Biochemist: What is the target, and where does the binder sit on it?

Structural biologist: It is a DUF5615 domain-containing protein from Planctomycetota. The site combines a helical surface with the edge of a neighbouring strand. Every structure and binding effect we discuss is inferred by computation, not measured.

Biochemist: The target sequence is MRFIVDQPVSRKIARILRDAGHDAVHAAELGLATAADEGILDHASRDDRIIITQDADFGTLLAFSNRQYPSVILFRMTNGDPLVQGEILMSILDTVRPSLDAGAIVVIGDRMVRLRRLPIRKPRK

The starting binder is this nanobody: QVQLQESGGGLVQAGGSLRLSCAASGTILGIYSTGWYRQAPGKERELVAGITPNGITIYADSVKGRFTISRDNAKNTVYLQMNSLKPEDTAVYYCAVRVYRYGGGIRLRDYWGQGTQVTVSS

Modelled complex:
């Protein structure tokens, strides 16, 4: 799978993903360390990358943009240890992969992982 | 040989509850991620809930707060407790085990049950 790790997330997450055989880059490696969230969205969409972030505002931007892609993994954990974050991410990745491929937000919280299909603003039935 | 058998489906009125069971043989559910999926007519099969070997639970937002996945390792069985059922929950529900190898180039293999029908009437 292909990923871009947003600046606030540890570079160790990109390394863990690469060691597992994935194509993962950190935003700093692409000169995007100071890019606006919309710039990271556009890069990820153009380069077919899943965004990994800790910024809840990123999820809000996707909700209002009505986009199906890129998919996003959002860490919302009180424990910020990148080794713990990486272990949890690796444990769920195969389960959520079909949803990530189809367009989804995966939220890794303290009590559960939540999955929401994109685009978020689908009409209610 | 891995076999999964779902049970507990049926017809229920909106607002009602059902408990689905997935009993496994030929594998140990506590070693692999197990999930419940559903497919309504004309729709794609979707993940409803999952549980990892270390107990991490995954829920689709459409069922958040209404459905609970659990595992009983002694019975080698995974459950889906479905509360506050809605007509849009009507589907065939499948249990699946995703056999995977972390960090490898080894292909994943999915094992599926035959499915159990859940019908929620208004």

Numbering runs sequentially along each chain, not by an antibody scheme. How do they meet?

Structural biologist: In the binder's CDR2, Thr57 and Tyr59 form backbone hydrogen bonds along the target strand, at Val113 and Leu115. Binder Ile56 and Ile58 rest against the helical surface. From the framework, Asp61 makes salt bridges to target Arg114 and Arg116, while CDR3's Leu108 meets target Asp94.

Biochemist: The first design mutates the binder with T57M and Y102V. What happens?

Structural biologist: Predicted binding is stronger, so this becomes the template, the best design so far and the basis for further mutations. Met57 keeps the backbone bond to target Val113, and CDR3 position 102 has no lasting contact before or after. The contacts don't explain the gain, and neither mutation can be credited alone.

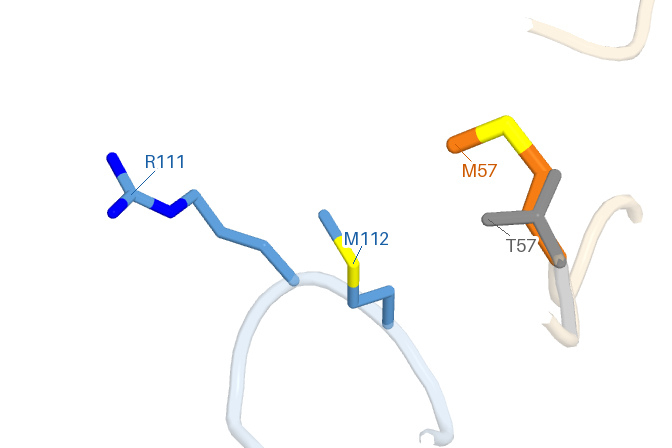
T57M near target Arg111 and Met112, with the old side chain gray, the new one orange and target residues blue. These views use one predicted model apiece and draw its polar contacts as dashes; the text counts only contacts that most of the models share.

Biochemist: What about S33R in CDR1?

Structural biologist: It is predicted to be severely damaging and is dropped. Ser33 grazes target Thr95, whereas with arginine the binder cannot be placed reliably. There may be no room for such a long, charged side chain, but that is uncertain.

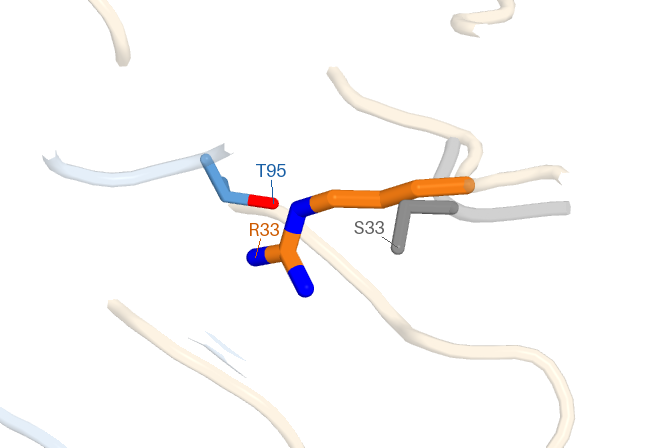
S33R beside target Thr95, with the variant laid onto the earlier pose.

Biochemist: And I56R with L108F?

Structural biologist: The calculation disfavors the pair, so the template stays. The binder adopts another pose: position 56 leaves target Ile88 and Ile92, and the arginine hydrogen-bonds to the backbone of target Ala20. Where Leu108 only brushed target Asp94, Phe108 lies against target Ile88, Ile92 and Arg111 through Val113. These new contacts apparently don't compensate for the rearrangement.

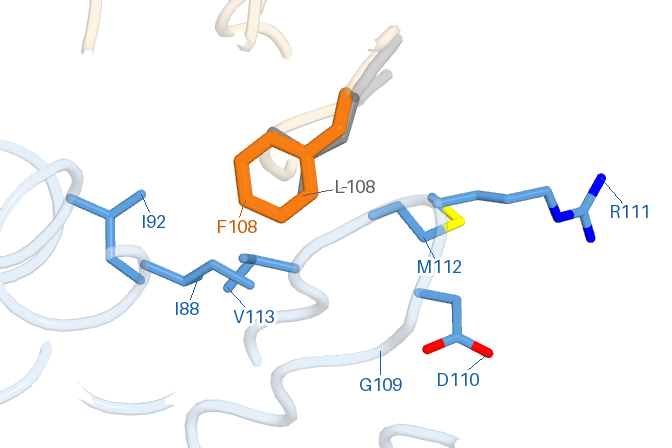
L108F among target Ile88, Ile92, Arg111, Met112 and Val113, with the old binder laid onto the new pose.

Biochemist: How does T52V fare in CDR2?

Structural biologist: It is predicted to boost binding and joins the template. Thr52 skims target Ser91 and Ile92; Val52 settles against that isoleucine, although binder Ile56 loses touch with it. Replacing a hydroxyl with a methyl probably suits this nonpolar spot while barely changing size.

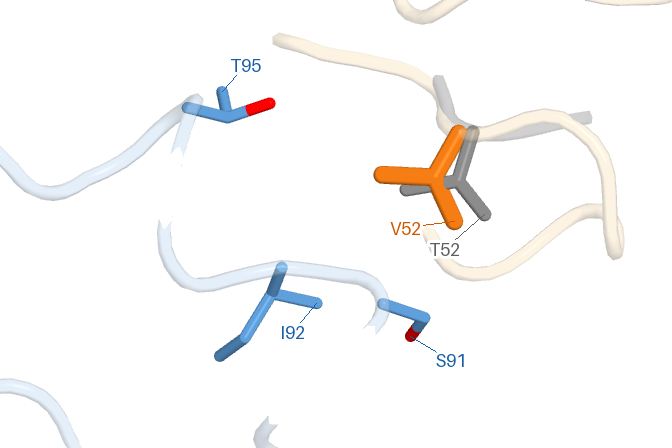
T52V beside target Ser91, Ile92 and Thr95.

Biochemist: What does I58V do?

Structural biologist: Predicted binding is weaker, and Ile58 stays. Isoleucine spans target Ile92, Thr95, Val96 and Val113, but valine reaches only the latter two. Although binder Ile56 regains target Ile92, the missing carbon seems to leave this hollow underfilled.

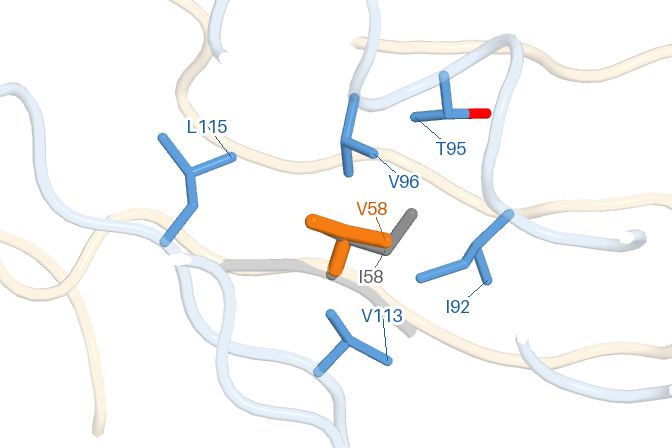
I58V among target Ile92, Thr95, Val96, Val113 and Leu115.

Biochemist: And Y59I, next door?

Structural biologist: It is predicted to be tolerated, with no clear gain, so it isn't adopted here. Isoleucine preserves the contact with target Met112 and the backbone bonds to target Val113 and Leu115, and also touches target Arg114. The aromatic ring appears dispensable.

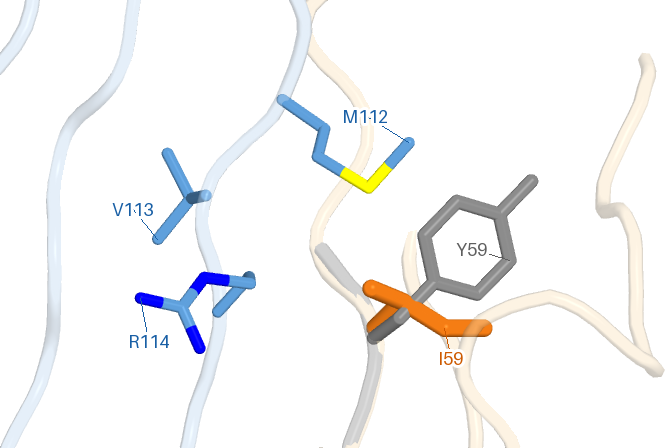
Y59I alongside target Met112, Val113 and Arg114.

Biochemist: What comes of I56T?

Structural biologist: Predicted binding is about the same, leaving the template unchanged. Position 56 trades target Ile88 for Ile92, and binder Asn54 gains a hydrogen bond to target Ser91. Those gains may offset the loss of hydrophobic surface.

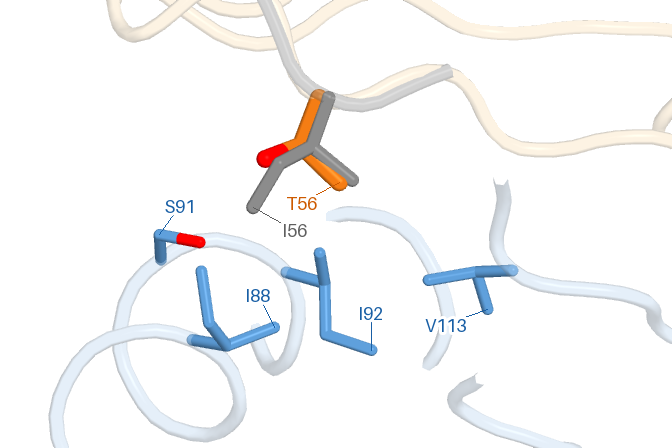
I56T near target Ile88, Ser91, Ile92 and Val113.

Biochemist: How about G104R and R107P, both in CDR3?

Structural biologist: The calculation neither favors nor disfavors this design, and it is set aside. Position 104 has no stable contact either way. Pro107 leans on target Asp94, which Arg107 did not, but binder Leu108 lets go of it, possibly an even exchange.

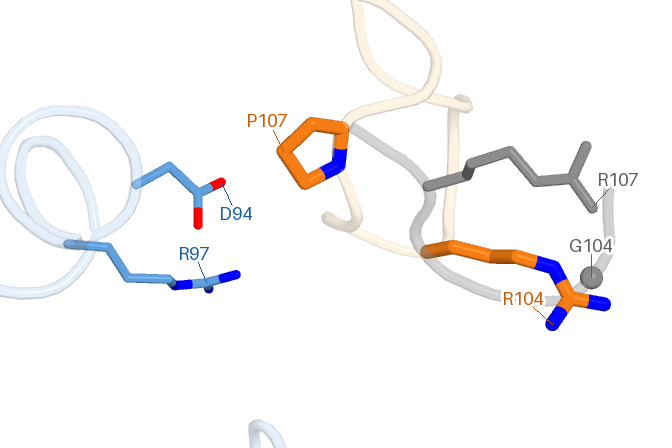
R107P and G104R with target Asp94 and Arg97.

Biochemist: Suppose T34G in CDR1 accompanies Y59I?

Structural biologist: Predicted binding is essentially unchanged, so the template holds. Neither residue at 34 engages the target, and Ile59 keeps the backbone bonds but loses target Met112. Binder Arg98 swaps its hydrogen bond to the backbone of target Asp94 for a salt bridge. That may balance binder Ser33 losing its hydrogen bond to target Thr95 and binder Leu108 leaving target Asp94.

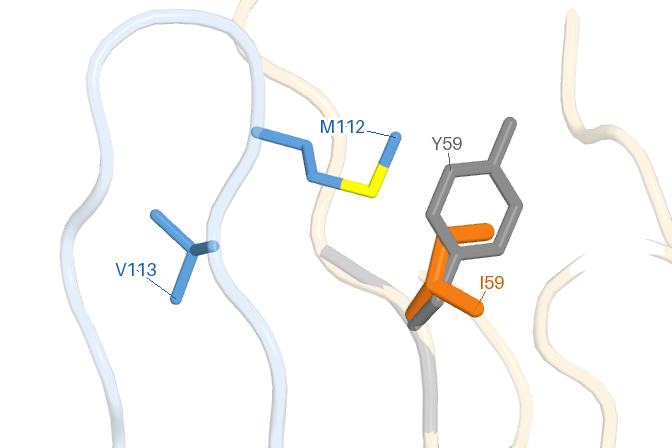
Y59I beside target Met112 and Val113.

Biochemist: What about M57Y with Y100T?

Structural biologist: Together they are predicted to diminish binding, and neither is kept. Tyr57 adds a backbone bond to target Arg111 while retaining the one to target Val113. In CDR3, however, Tyr100's hydrogen bond to target Asp94 disappears, as does Leu108's contact there. Either mutation, or their combination, could be responsible.

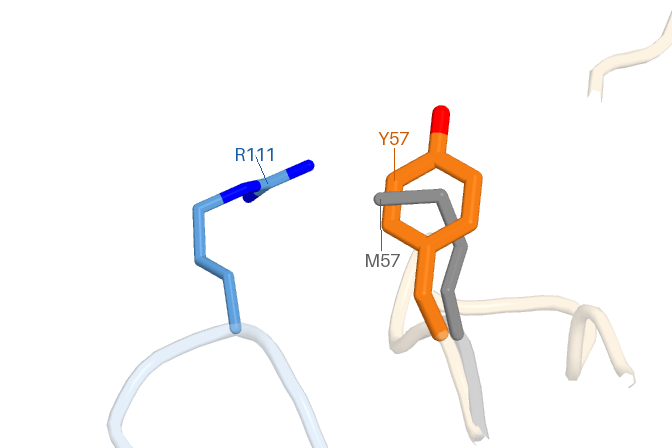
M57Y beside target Arg111.

Biochemist: And S33V with Y59N?

Structural biologist: Predicted binding is much weaker, so both are dropped. Val33 lacks the hydroxyl for serine's bond to target Thr95, while Asn59 retains the backbone bonds and the contact with target Met112. Binder Val52 and Leu108 lose their packing, though binder Arg107 gains a salt bridge to target Asp94. A poorer fit against the helical surface is plausible, but the two mutations cannot be separated.

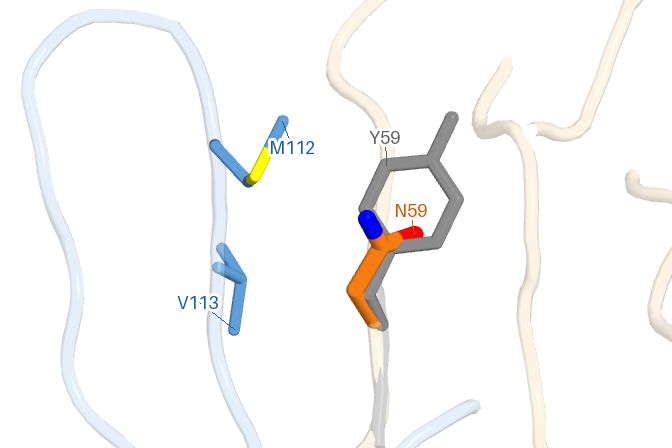
Y59N alongside target Met112 and Val113.

Biochemist: What happens with L29N in CDR1 plus Y59I?

Structural biologist: This design is favored by the calculation and becomes the template. Position 29 makes no persistent contact in either form, and Ile59 keeps tyrosine's partners. Binder Asn54 gains a hydrogen bond to target Ser91, while binder Ser33 loses its bond to target Thr95 and binder Leu108 leaves target Asp94. Since Y59I alone is neutral, L29N or the combination probably matters, though the contacts don't establish why.

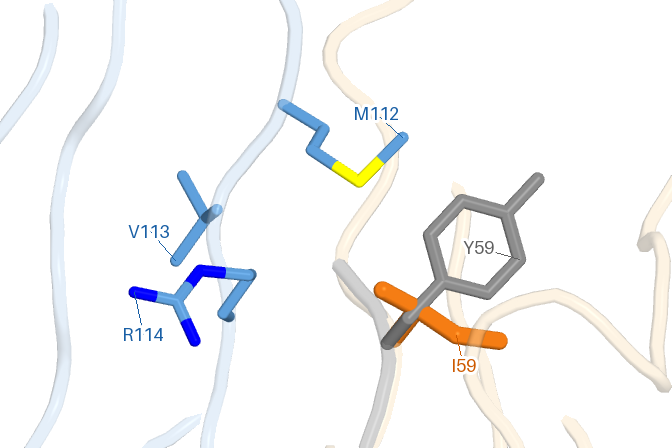
Y59I near target Met112, Val113 and Arg114.

Biochemist: How does R98H fare in CDR3?

Structural biologist: It is predicted to be damaging, and arginine stays. Arg98 hydrogen-bonds to the backbone of target Asp94; histidine, shorter and mostly uncharged, makes no sustained contact. Binder Ser33 and Leu47 pick up target Thr95, and binder Asp61 bridges to target Arg116, but these seem not to replace arginine's reach.

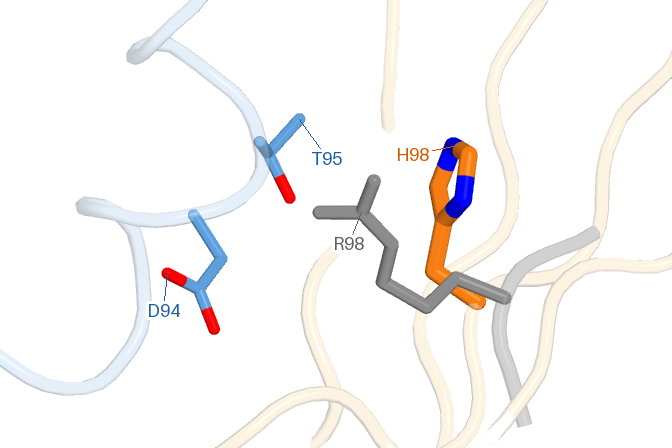
R98H near target Asp94 and Thr95.

Biochemist: What about I56V with I59T?

Structural biologist: The calculation strongly disfavors them, so both isoleucines remain. Val56 loses target Ile88 and makes only glancing contacts, while Thr59 keeps the backbone bonds but loses target Met112. Trimming both side chains may remove too much nonpolar packing at once, though neither can be blamed individually.

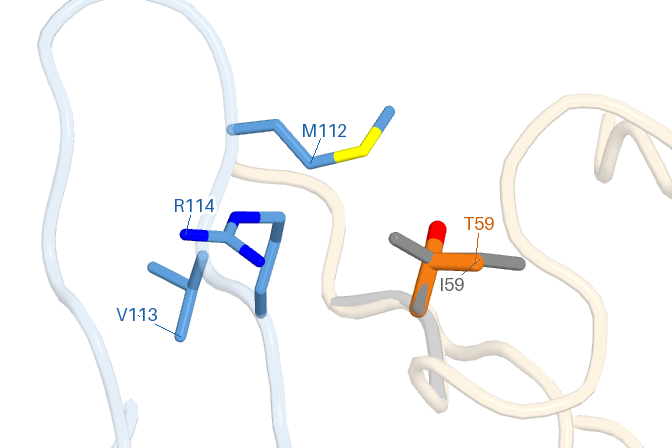
I59T alongside target Met112, Val113 and Arg114.

Biochemist: And I56L?

Structural biologist: Leucine is predicted to be tolerated, without enough advantage to be adopted. The side chain moves from target Ile88 to Met112 and Val113, apparently exchanging one hydrophobic resting place for another.

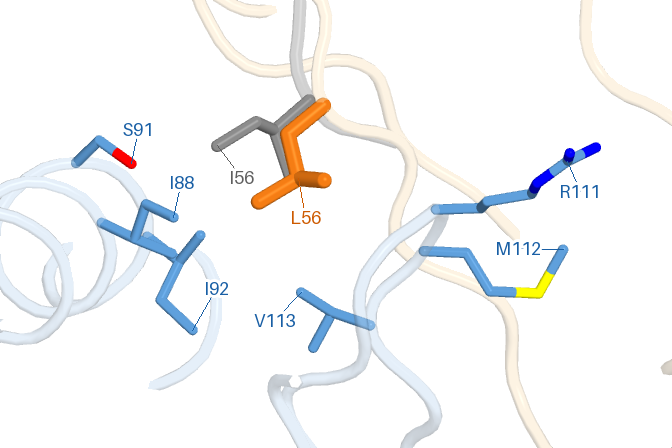
I56L among target Ile88, Ile92, Met112 and Val113.

Biochemist: What does Y100T do alone?

Structural biologist: Predicted binding hardly changes, and the template keeps tyrosine. Here Tyr100 rests against target Asp94, which threonine scarcely reaches, so that contact seems to add little. This casts suspicion on M57Y in the earlier pair, but the template was different then, with Tyr100 making a hydrogen bond.

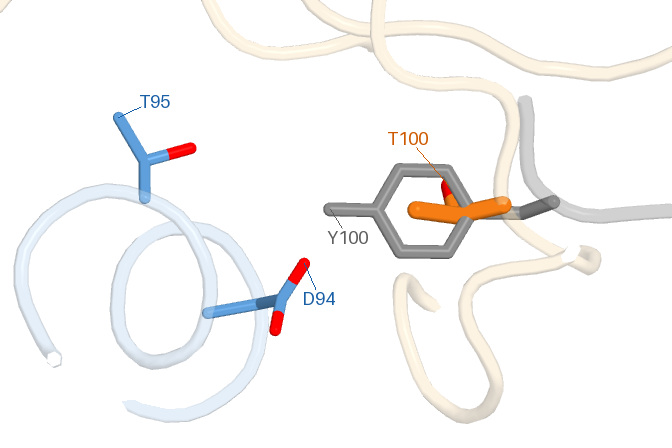
Y100T near target Asp94 and Thr95.

Biochemist: And R107P alone?

Structural biologist: It is predicted to be advantageous and is carried forward. Arg107 has no steady partner, and Pro107 only grazes target Asp94. Meanwhile, binder Arg98 switches from that aspartate's backbone to a salt bridge with its side chain. Proline restricts the backbone and may help position the loop. Its earlier neutral result with G104R suggests that the benefit depends on the surrounding sequence.

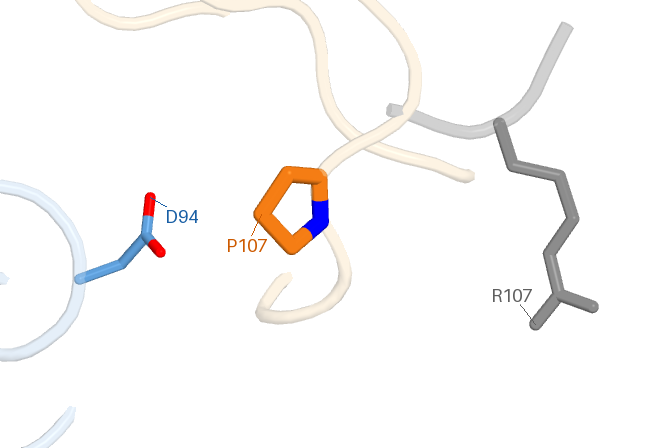
R107P near target Asp94, with the old binder laid onto the new pose.

Biochemist: Which design is best overall?

Structural biologist: That one, carrying L29N, T52V, T57M, Y59I, Y102V and R107P. Its predicted binding is far stronger than the starting nanobody's, and its interface is modelled with confidence.

Its sequence is QVQLQESGGGLVQAGGSLRLSCAASGTINGIYSTGWYRQAPGKERELVAGIVPNGIMIIADSVKGRFTISRDNAKNTVYLQMNSLKPEDTAVYYCAVRVYRVGGGIPLRDYWGQGTQVTVSS

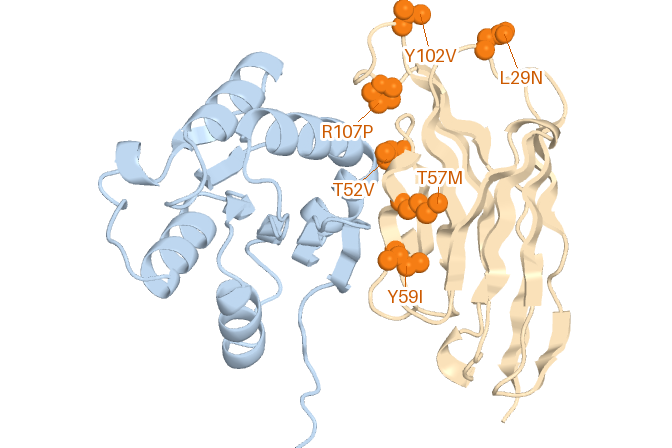
The whole final complex, with the target pale blue, the binder pale orange and side chains that differ from the start as orange spheres.

Biochemist: So what does this target want from a binder?

Structural biologist: The predictions favor backbone pairing from binder positions 57, 59 and 61 to target Val113 and Leu115, with close nonpolar packing beside it. The clearest side-chain preferences are binder Val52 against target Ile92 and binder Ile58 between helix and strand. Binder position 56 accepts isoleucine, leucine or threonine, and 59 accepts tyrosine or isoleucine.

Around that core, the favored design has complementary polar groups: binder Asp61 facing target Arg114, binder Asn54 facing target Ser91, and the long, positive binder Arg98 facing target Asp94, perhaps helped by proline at 107.

The predictions argue against arginine at binder position 33, valine at 58 and histidine at 98. They also disfavor I56R with L108F and M57Y with Y100T, and especially S33V with Y59N and I56V with I59T, although those warnings apply to the pairs rather than to each mutation alone.